Engineer: The target is a glutaredoxin from Gammaproteobacteria: MMALYHFETCPYCHKVRHFLGQHALAIELRDTANDVTAKSELIAGGGRHRVPCLRIQKPDDTVEWLFESDDIIAYLKAWLSAH

The starting binder is a nanobody: EVQLQASGGGLVQAGGSLRLSCAASGRTSSILAMAWFRQAPGKEREFVTAIFLKSGSTSYTDSVKGRFTISRDNAKNTVYLEMNSLKPEDTAVYYCATLKAYSPDGIYDEEDVRYWGQGTQVTVSS

Here is the predicted structure of the unmutated complex.
Amino acid sequence: MMALYHFETCPYCHKVRHFLGQHALAIELRDTANDVTAKSELIAGGGRHRVPCLRIQKPDDTVEWLFESDDIIAYLKAWLSAH
Amino acid sequence: EVQLQASGGGLVQAGGSLRLSCAASGRTSSILAMAWFRQAPGKEREFVTAIFLKSGSTSYTDSVKGRFTISRDNAKNTVYLEMNSLKPEDTAVYYCATLKAYSPDGIYDEEDVRYWGQGTQVTVSS
């Protein structure tokens, strides 16, 4: 459903992870620094190695790759309001 | 909104030094990283250096390593670029910017920028 591609020391990633913790959201974390598969998935799907990026798998199996920490947080706020 | 004011450019002979300043105003608490880009005549604007304001972590494009130093004064919401051993190829308009993304290799492009300042001209004569 959703996975966050992140880098532990990235301050933009920390902002998103902090939001996840505040709302007890159990979203899979993919470490692109230490996991070559996660890095490759992000580059192939999202087009560039930039973090954070939220991978969203929709019910019709299409995938959205959402970059930028503030946009990710806005999406998650809207998702929480709908669920 | 964030406004960025760059200053300190000028004319200098090769081998000389200059210090650029970039003062941020507005919603400065939202700024996590700042950078300098430059655009030489007839060229695309290119990344020079970045600093993450909280940690002080820095990165540089290869052509300026060892010659340029980025620093910050968080109390003044200002970053500085100290340019030493200047070469004619450093001649460019230098732009201050804020970043909106993290690049693990420390190299950024214009797509990573949220706010741009106006440029300041640096001219290095031989």

Numbering runs sequentially along each chain. Where do they meet?

Analyst: The binder's Leu32 in CDR1 and Phe52 in CDR2 rest against the target's helical Pro11 and Tyr12. CDR3 covers the target's Phe7, Cys10, Glu68 and the loop from Arg48 to Val51. All structures and binding effects here are computed estimates, untested by experiment.

Engineer: The binder's Ala33 grazes the target's Tyr12. Does Ala33→Leu make the association less stable?

Analyst: Yes, predicted stability falls. No reliable binding arrangement emerges, perhaps because leucine needs too much room.

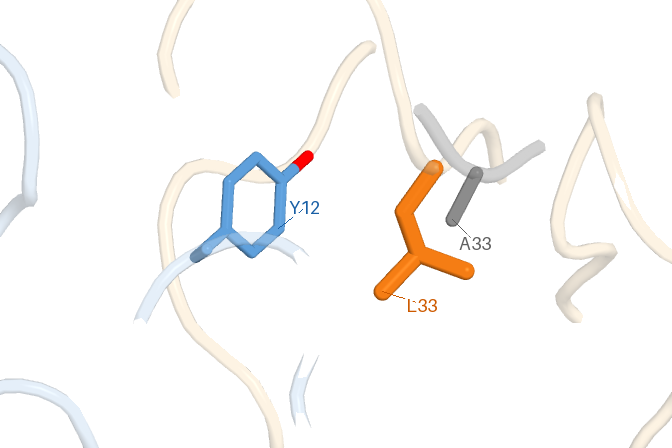
Ala33→Leu near the target's Tyr12, with the old side chain gray, the new one orange and target residues blue. Throughout, dashed lines are the polar contacts of just the one model drawn; the description keeps to bonds found in a majority of the models.

Engineer: In CDR3, Tyr102 touches the target's Phe7, Cys10 and Val51, with a backbone hydrogen bond to Val51. Would Tyr102→His make a stronger or weaker candidate?

Analyst: Stronger, the model suggests, so it becomes the current lead. Histidine keeps the hydrogen bond and packs against just Phe7 and Cys10, while the binder's Arg114 loses its salt bridge to Glu68. The smaller ring may fit more comfortably.

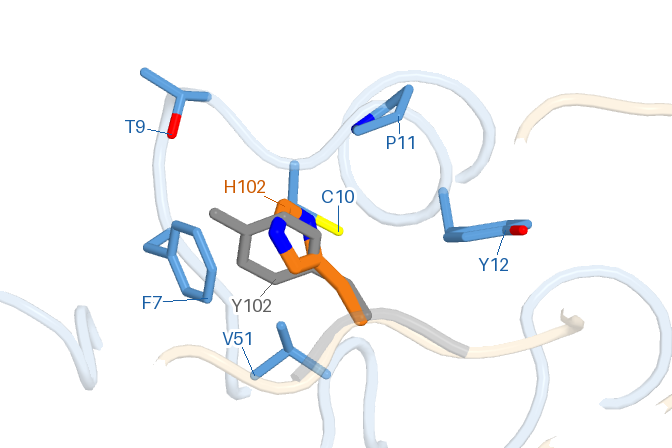
Tyr102→His among the target's Phe7, Cys10, Tyr12 and Val51.

Engineer: The backbone of Leu99 hydrogen-bonds to the target's Tyr12. Is the Leu99→Pro variant a weaker or stronger partner?

Analyst: Neither, by prediction, so leucine stays. The binder's Ala101 loses contact with Arg50, but the hydrogen bond survives, presumably because it needs only backbone.

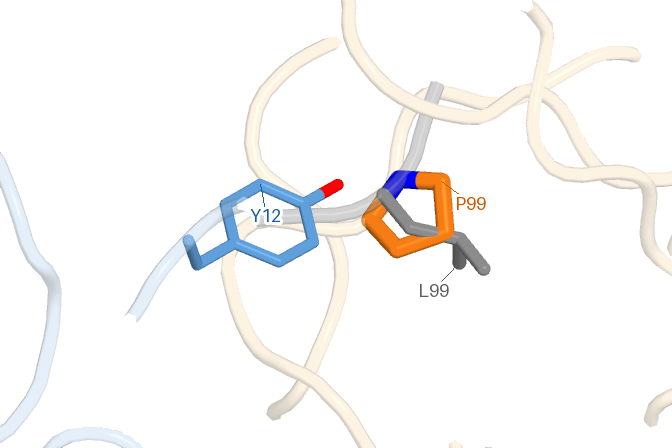
Leu99→Pro beside the target's Tyr12.

Engineer: Arg114 now pairs with the target's Asp70. My colleague thinks Arg114→Lys binds more poorly than the current lead. Is that true?

Analyst: No, it is predicted to bind more strongly and is carried forward. Lysine forms the same salt bridge, so the contacts don't explain the gain.

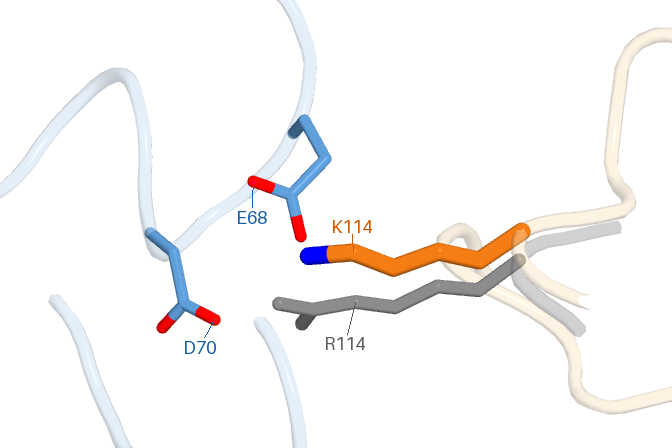
Arg114→Lys near the target's Glu68 and Asp70.

Engineer: Ala101 touches the target's Arg50, and His102 lies against Phe7 and Cys10. Does Ala101→Arg + His102→Tyr tighten or loosen the modelled complex?

Analyst: It loosens it. Tyrosine regains Val51, while the new arginine brings positive charge close to the target's Arg48 and Arg50. Repulsion is plausible, but the pair also undoes an earlier gain, so arginine's share is unclear.

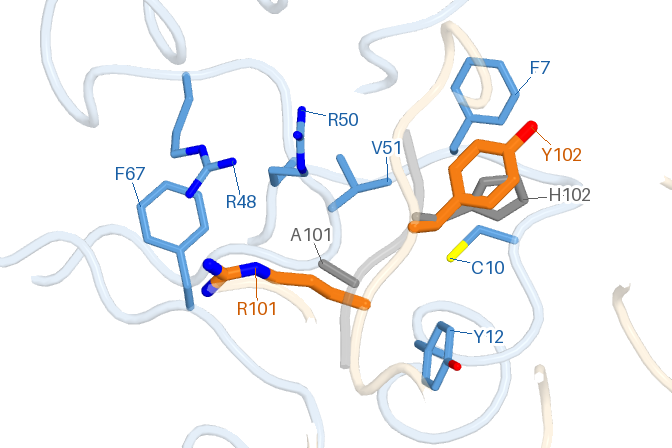
Ala101→Arg + His102→Tyr with the target's Phe7, Cys10, Arg48, Arg50 and Val51.

Engineer: Leu32 covers the target's Pro11 and Tyr12, and Asp109 forms salt bridges with its Arg48 and Arg50. Does Leu32→Asn + Asp109→Thr destabilize the association?

Analyst: Yes, greatly, in the model. Asparagine still meets both rings but is polar, and threonine makes no lasting contact. Poorer hydrophobic packing, lost charge pairing or both could be responsible.

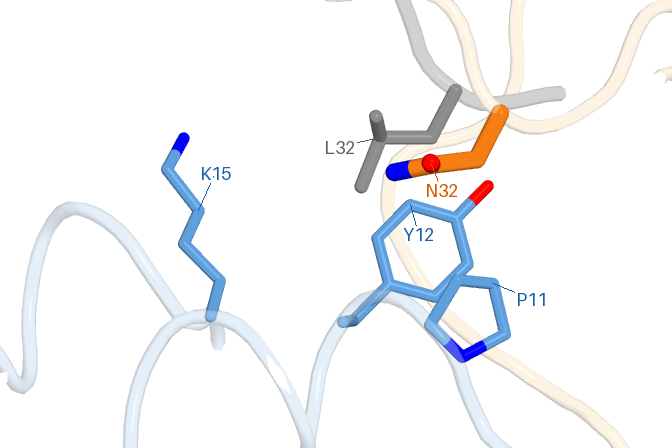
Leu32→Asn beside the target's Pro11, Tyr12 and Lys15.

Engineer: Back to the binder's Ala33, at the edge of the target's Tyr12. Would Ala33→Ile be a stronger or weaker candidate?

Analyst: Weaker, it seems from the prediction. Isoleucine reaches Tyr12, but the binder's Phe52 loses that contact. Taken with the leucine result, this suggests crowding.

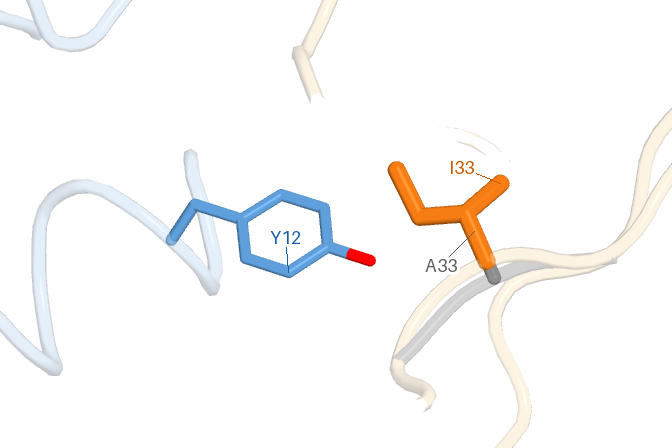
Ala33→Ile next to the target's Tyr12.

Engineer: Pro104 sits against the target's Phe7 and His49, while Asp112 pairs with its Arg48 and Arg50. Is Pro104→Ile + Asp112→Tyr a weaker or stronger partner?

Analyst: Far weaker, computationally, with no dependable placement on the target. Removing an acid beside the arginines is a likely cause, though the replacements aren't separated.

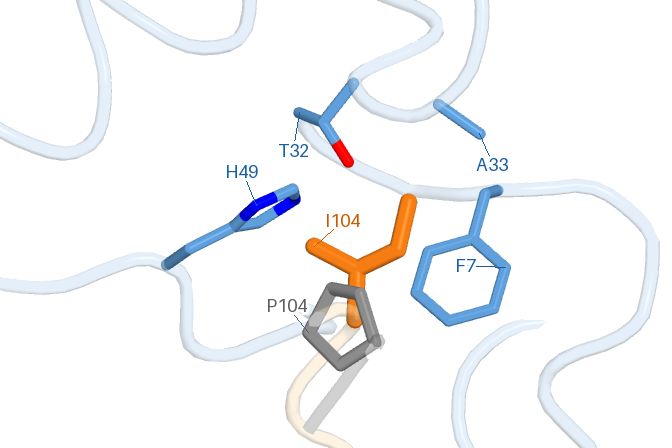
Pro104→Ile near the target's Phe7, Ala33 and His49.

Engineer: Ser103 hydrogen-bonds to the target's Arg50, and Glu111 pairs with its Arg48. Is my colleague right to expect poorer binding from Ser103→Leu + Glu111→Gln?

Analyst: Yes, predicted binding is much poorer. Leucine leans on both arginines, glutamine hydrogen-bonds to Arg50, and the binder's Asp109 loses its bridge to Arg50. Together, the replacements appear to disrupt the charge network.

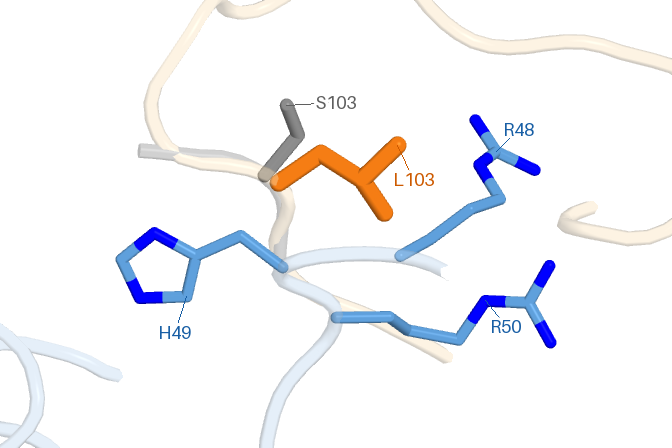
Ser103→Leu beside the target's Arg48, His49 and Arg50.

Engineer: Lys54 in CDR2 has no persistent target contact, while Pro104 meets Phe7 and His49. Does Lys54→Glu + Pro104→Leu tighten or loosen the complex?

Analyst: It tightens the modelled complex, giving a new current lead. Glutamate also stays clear of the target, whereas leucine adds contact with the target's Ala33. Broader hydrophobic coverage may help, but so may the altered overall charge.

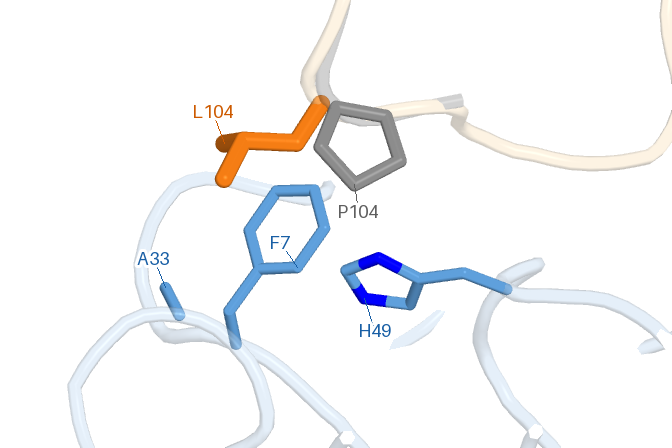
Pro104→Leu against the target's Phe7, Ala33 and His49.

Engineer: Asp112 bridges the target's Arg48 and Arg50. Does Asp112→Asn alone make the association less stable?

Analyst: Yes, the predicted drop is large. Asparagine still touches Arg50 but cannot form salt bridges, and the binder's Asp109 loses its bridge to Arg48 too. Since the shape hardly changes, the charge probably matters here.

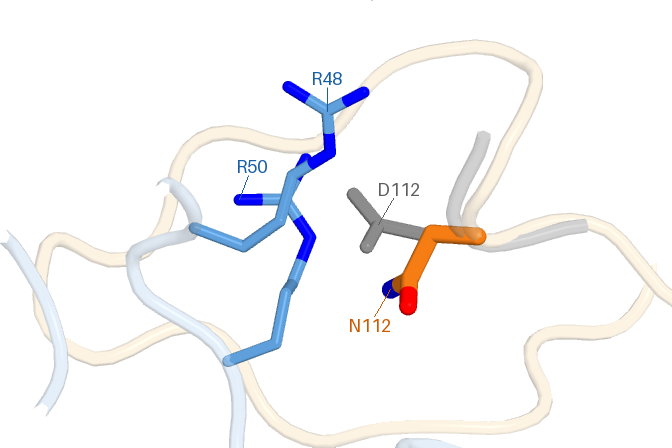
Asp112→Asn facing the target's Arg48 and Arg50.

Engineer: Ala101 rests on the target's Arg50. Would Ala101→Gln be a stronger or weaker candidate?

Analyst: Stronger in the model, and it becomes the current lead. Glutamine reaches Glu68 as well as Arg50. The binder's His102 gains Tyr12, and its Leu104 trades the target's Ala33 for Lys39 and a backbone hydrogen bond with His49. A long, neutral side chain may help seat the loop between opposite charges.

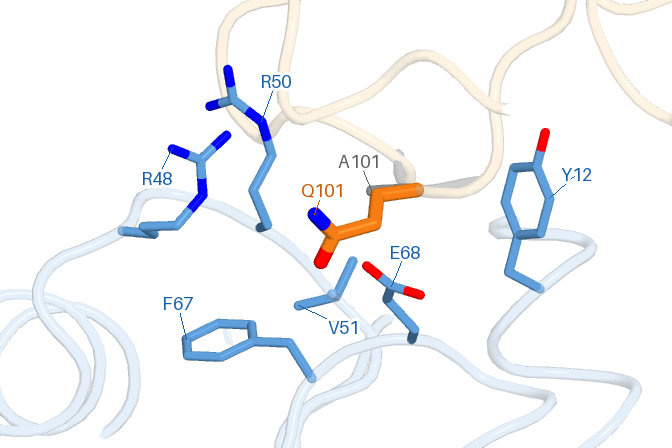
Ala101→Gln near the target's Arg50, Phe67 and Glu68.

Engineer: Glu111 pairs with the target's Arg48. Is the Glu111→Asp variant a weaker or stronger partner?

Analyst: Apparently neither, in the prediction, so glutamate stays. Aspartate keeps the bridge, suggesting that either length serves.

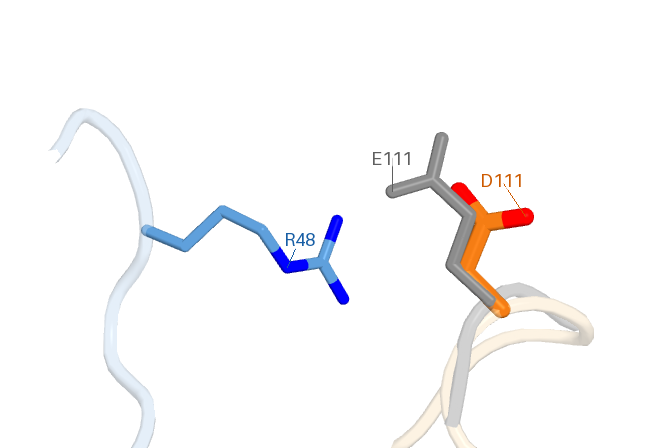
Glu111→Asp beside the target's Arg48.

Engineer: Asp112 still engages both target arginines. My colleague expects Asp112→Trp to bind more poorly. What is your opinion?

Analyst: The model agrees, by a wide margin, and finds no convincing bound position. Tryptophan removes the charge and probably overfills the space.

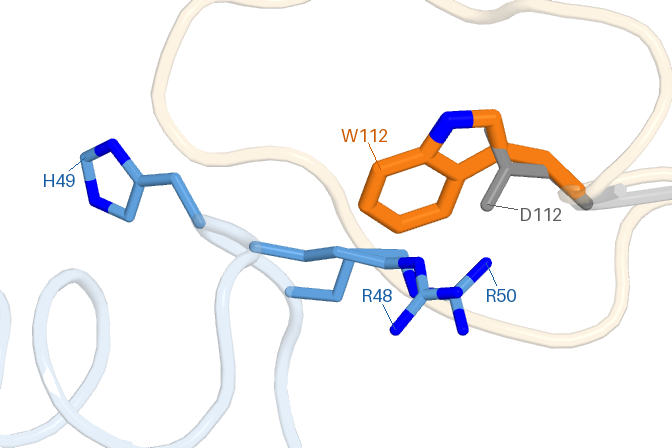
Asp112→Trp with the target's Arg48, His49 and Arg50.

Engineer: Lys100 forms a salt bridge with the target's Glu68. Does Lys100→Ala tighten or loosen the complex?

Analyst: Neither, the modelled strength is about the same, and lysine stays. Alanine still touches Glu68, but the bridge goes, along with hydrogen bonds from the binder's Ser103 and Leu104. The contacts don't explain why this costs so little.

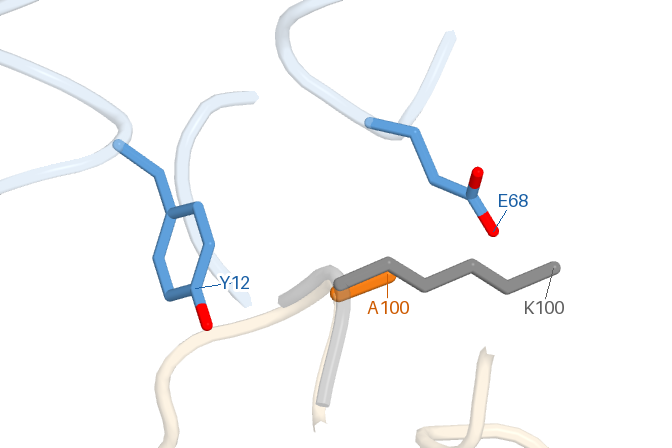
Lys100→Ala near the target's Tyr12 and Glu68.

Engineer: Phe52 covers the target's Pro11 and Tyr12, and Leu104 meets its Phe7, Lys39, His49 and Val51. Does Phe52→Tyr + Leu104→Tyr make the association less stable?

Analyst: No, predicted stability rises, and both are carried forward. Tyr52 keeps the same partners. Tyr104 lies against the target's Phe7, Ala33 and His49, retaining the backbone bond to His49. Its ring may suit those aromatic neighbors, but neither replacement can take the credit alone.

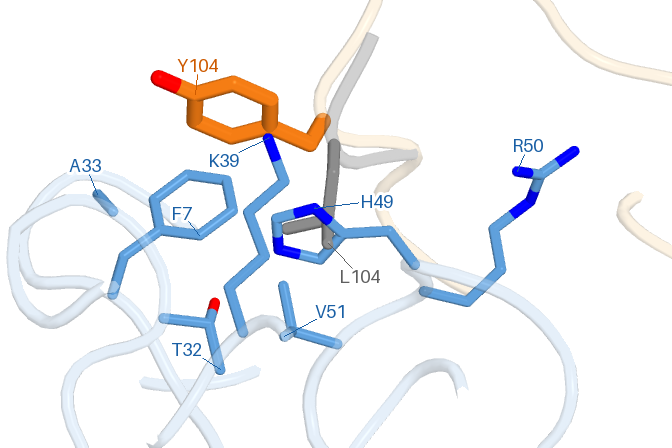
Leu104→Tyr among the target's Phe7, Ala33, Lys39 and His49.

Engineer: Asp109 and Glu111 both pair with the target's Arg48. Would Asp109→Gln + Glu111→Thr be a stronger or weaker candidate?

Analyst: Weaker, according to the model. Glutamine only brushes Arg50 and threonine Arg48, so the lost salt bridges are the likely reason.

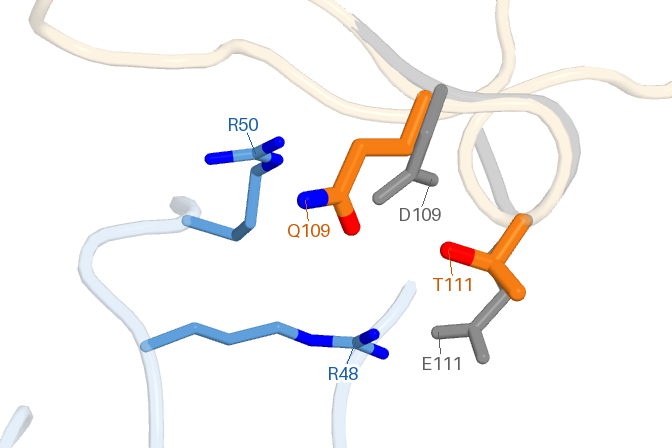
Asp109→Gln + Glu111→Thr near the target's Arg48 and Arg50.

Engineer: Tyr108 skims the target's Arg50, and Asp112 pairs with it. Is Tyr108→Asn + Asp112→Glu a weaker or stronger partner?

Analyst: Much weaker, by prediction, and its placement is uncertain. The charge is retained, so glutamate may be too long, or Tyr108 may be needed to support the loop.

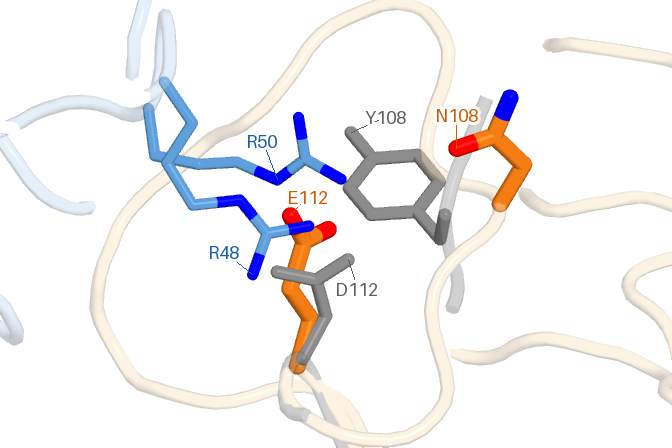
Tyr108→Asn + Asp112→Glu, overlaid on the earlier design's pose, with the target's Arg48 and Arg50.

Engineer: Which design is best overall?

Analyst: The one carrying Phe52→Tyr + Lys54→Glu + Ala101→Gln + Tyr102→His + Pro104→Tyr + Arg114→Lys. It is predicted to bind far better than the start, with a confidently modelled interface: EVQLQASGGGLVQAGGSLRLSCAASGRTSSILAMAWFRQAPGKEREFVTAIYLESGSTSYTDSVKGRFTISRDNAKNTVYLEMNSLKPEDTAVYYCATLKQHSYDGIYDEEDVKYWGQGTQVTVSS

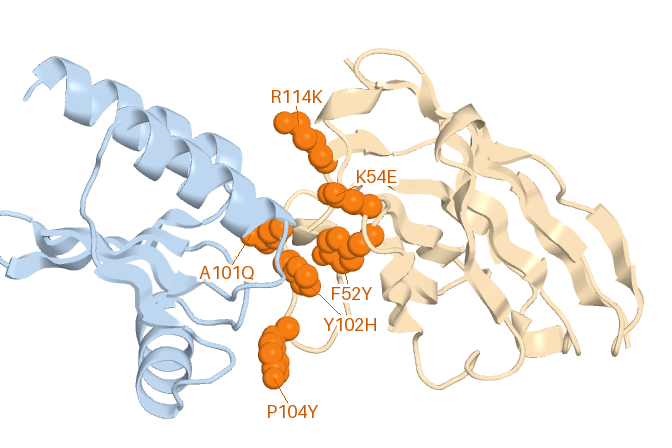
The whole final complex, target pale blue and binder pale orange, with side chains that differ from the start as orange spheres.

Engineer: What does this target want from a binder?

Analyst: The predictions favor acids facing its Arg48 and Arg50: aspartate at binder position 112 above all, supported by Asp109 and either acid at 111. Nearby, they favor neutral Gln101 and keeping Ser103 for its hydrogen bond to Arg50. The binder's His102 and Tyr104 cover the target's Phe7 and form backbone bonds with Val51 and His49. Its Leu32 and an aromatic at 52 cover Pro11 and Tyr12, and Lys114 pairs with Asp70. Positions 99 and 100 look more tolerant.

The predictions argue against bulk at binder position 33, neutralizing the acidic cluster and, less certainly, putting positive charge at 101 beside the target's arginines.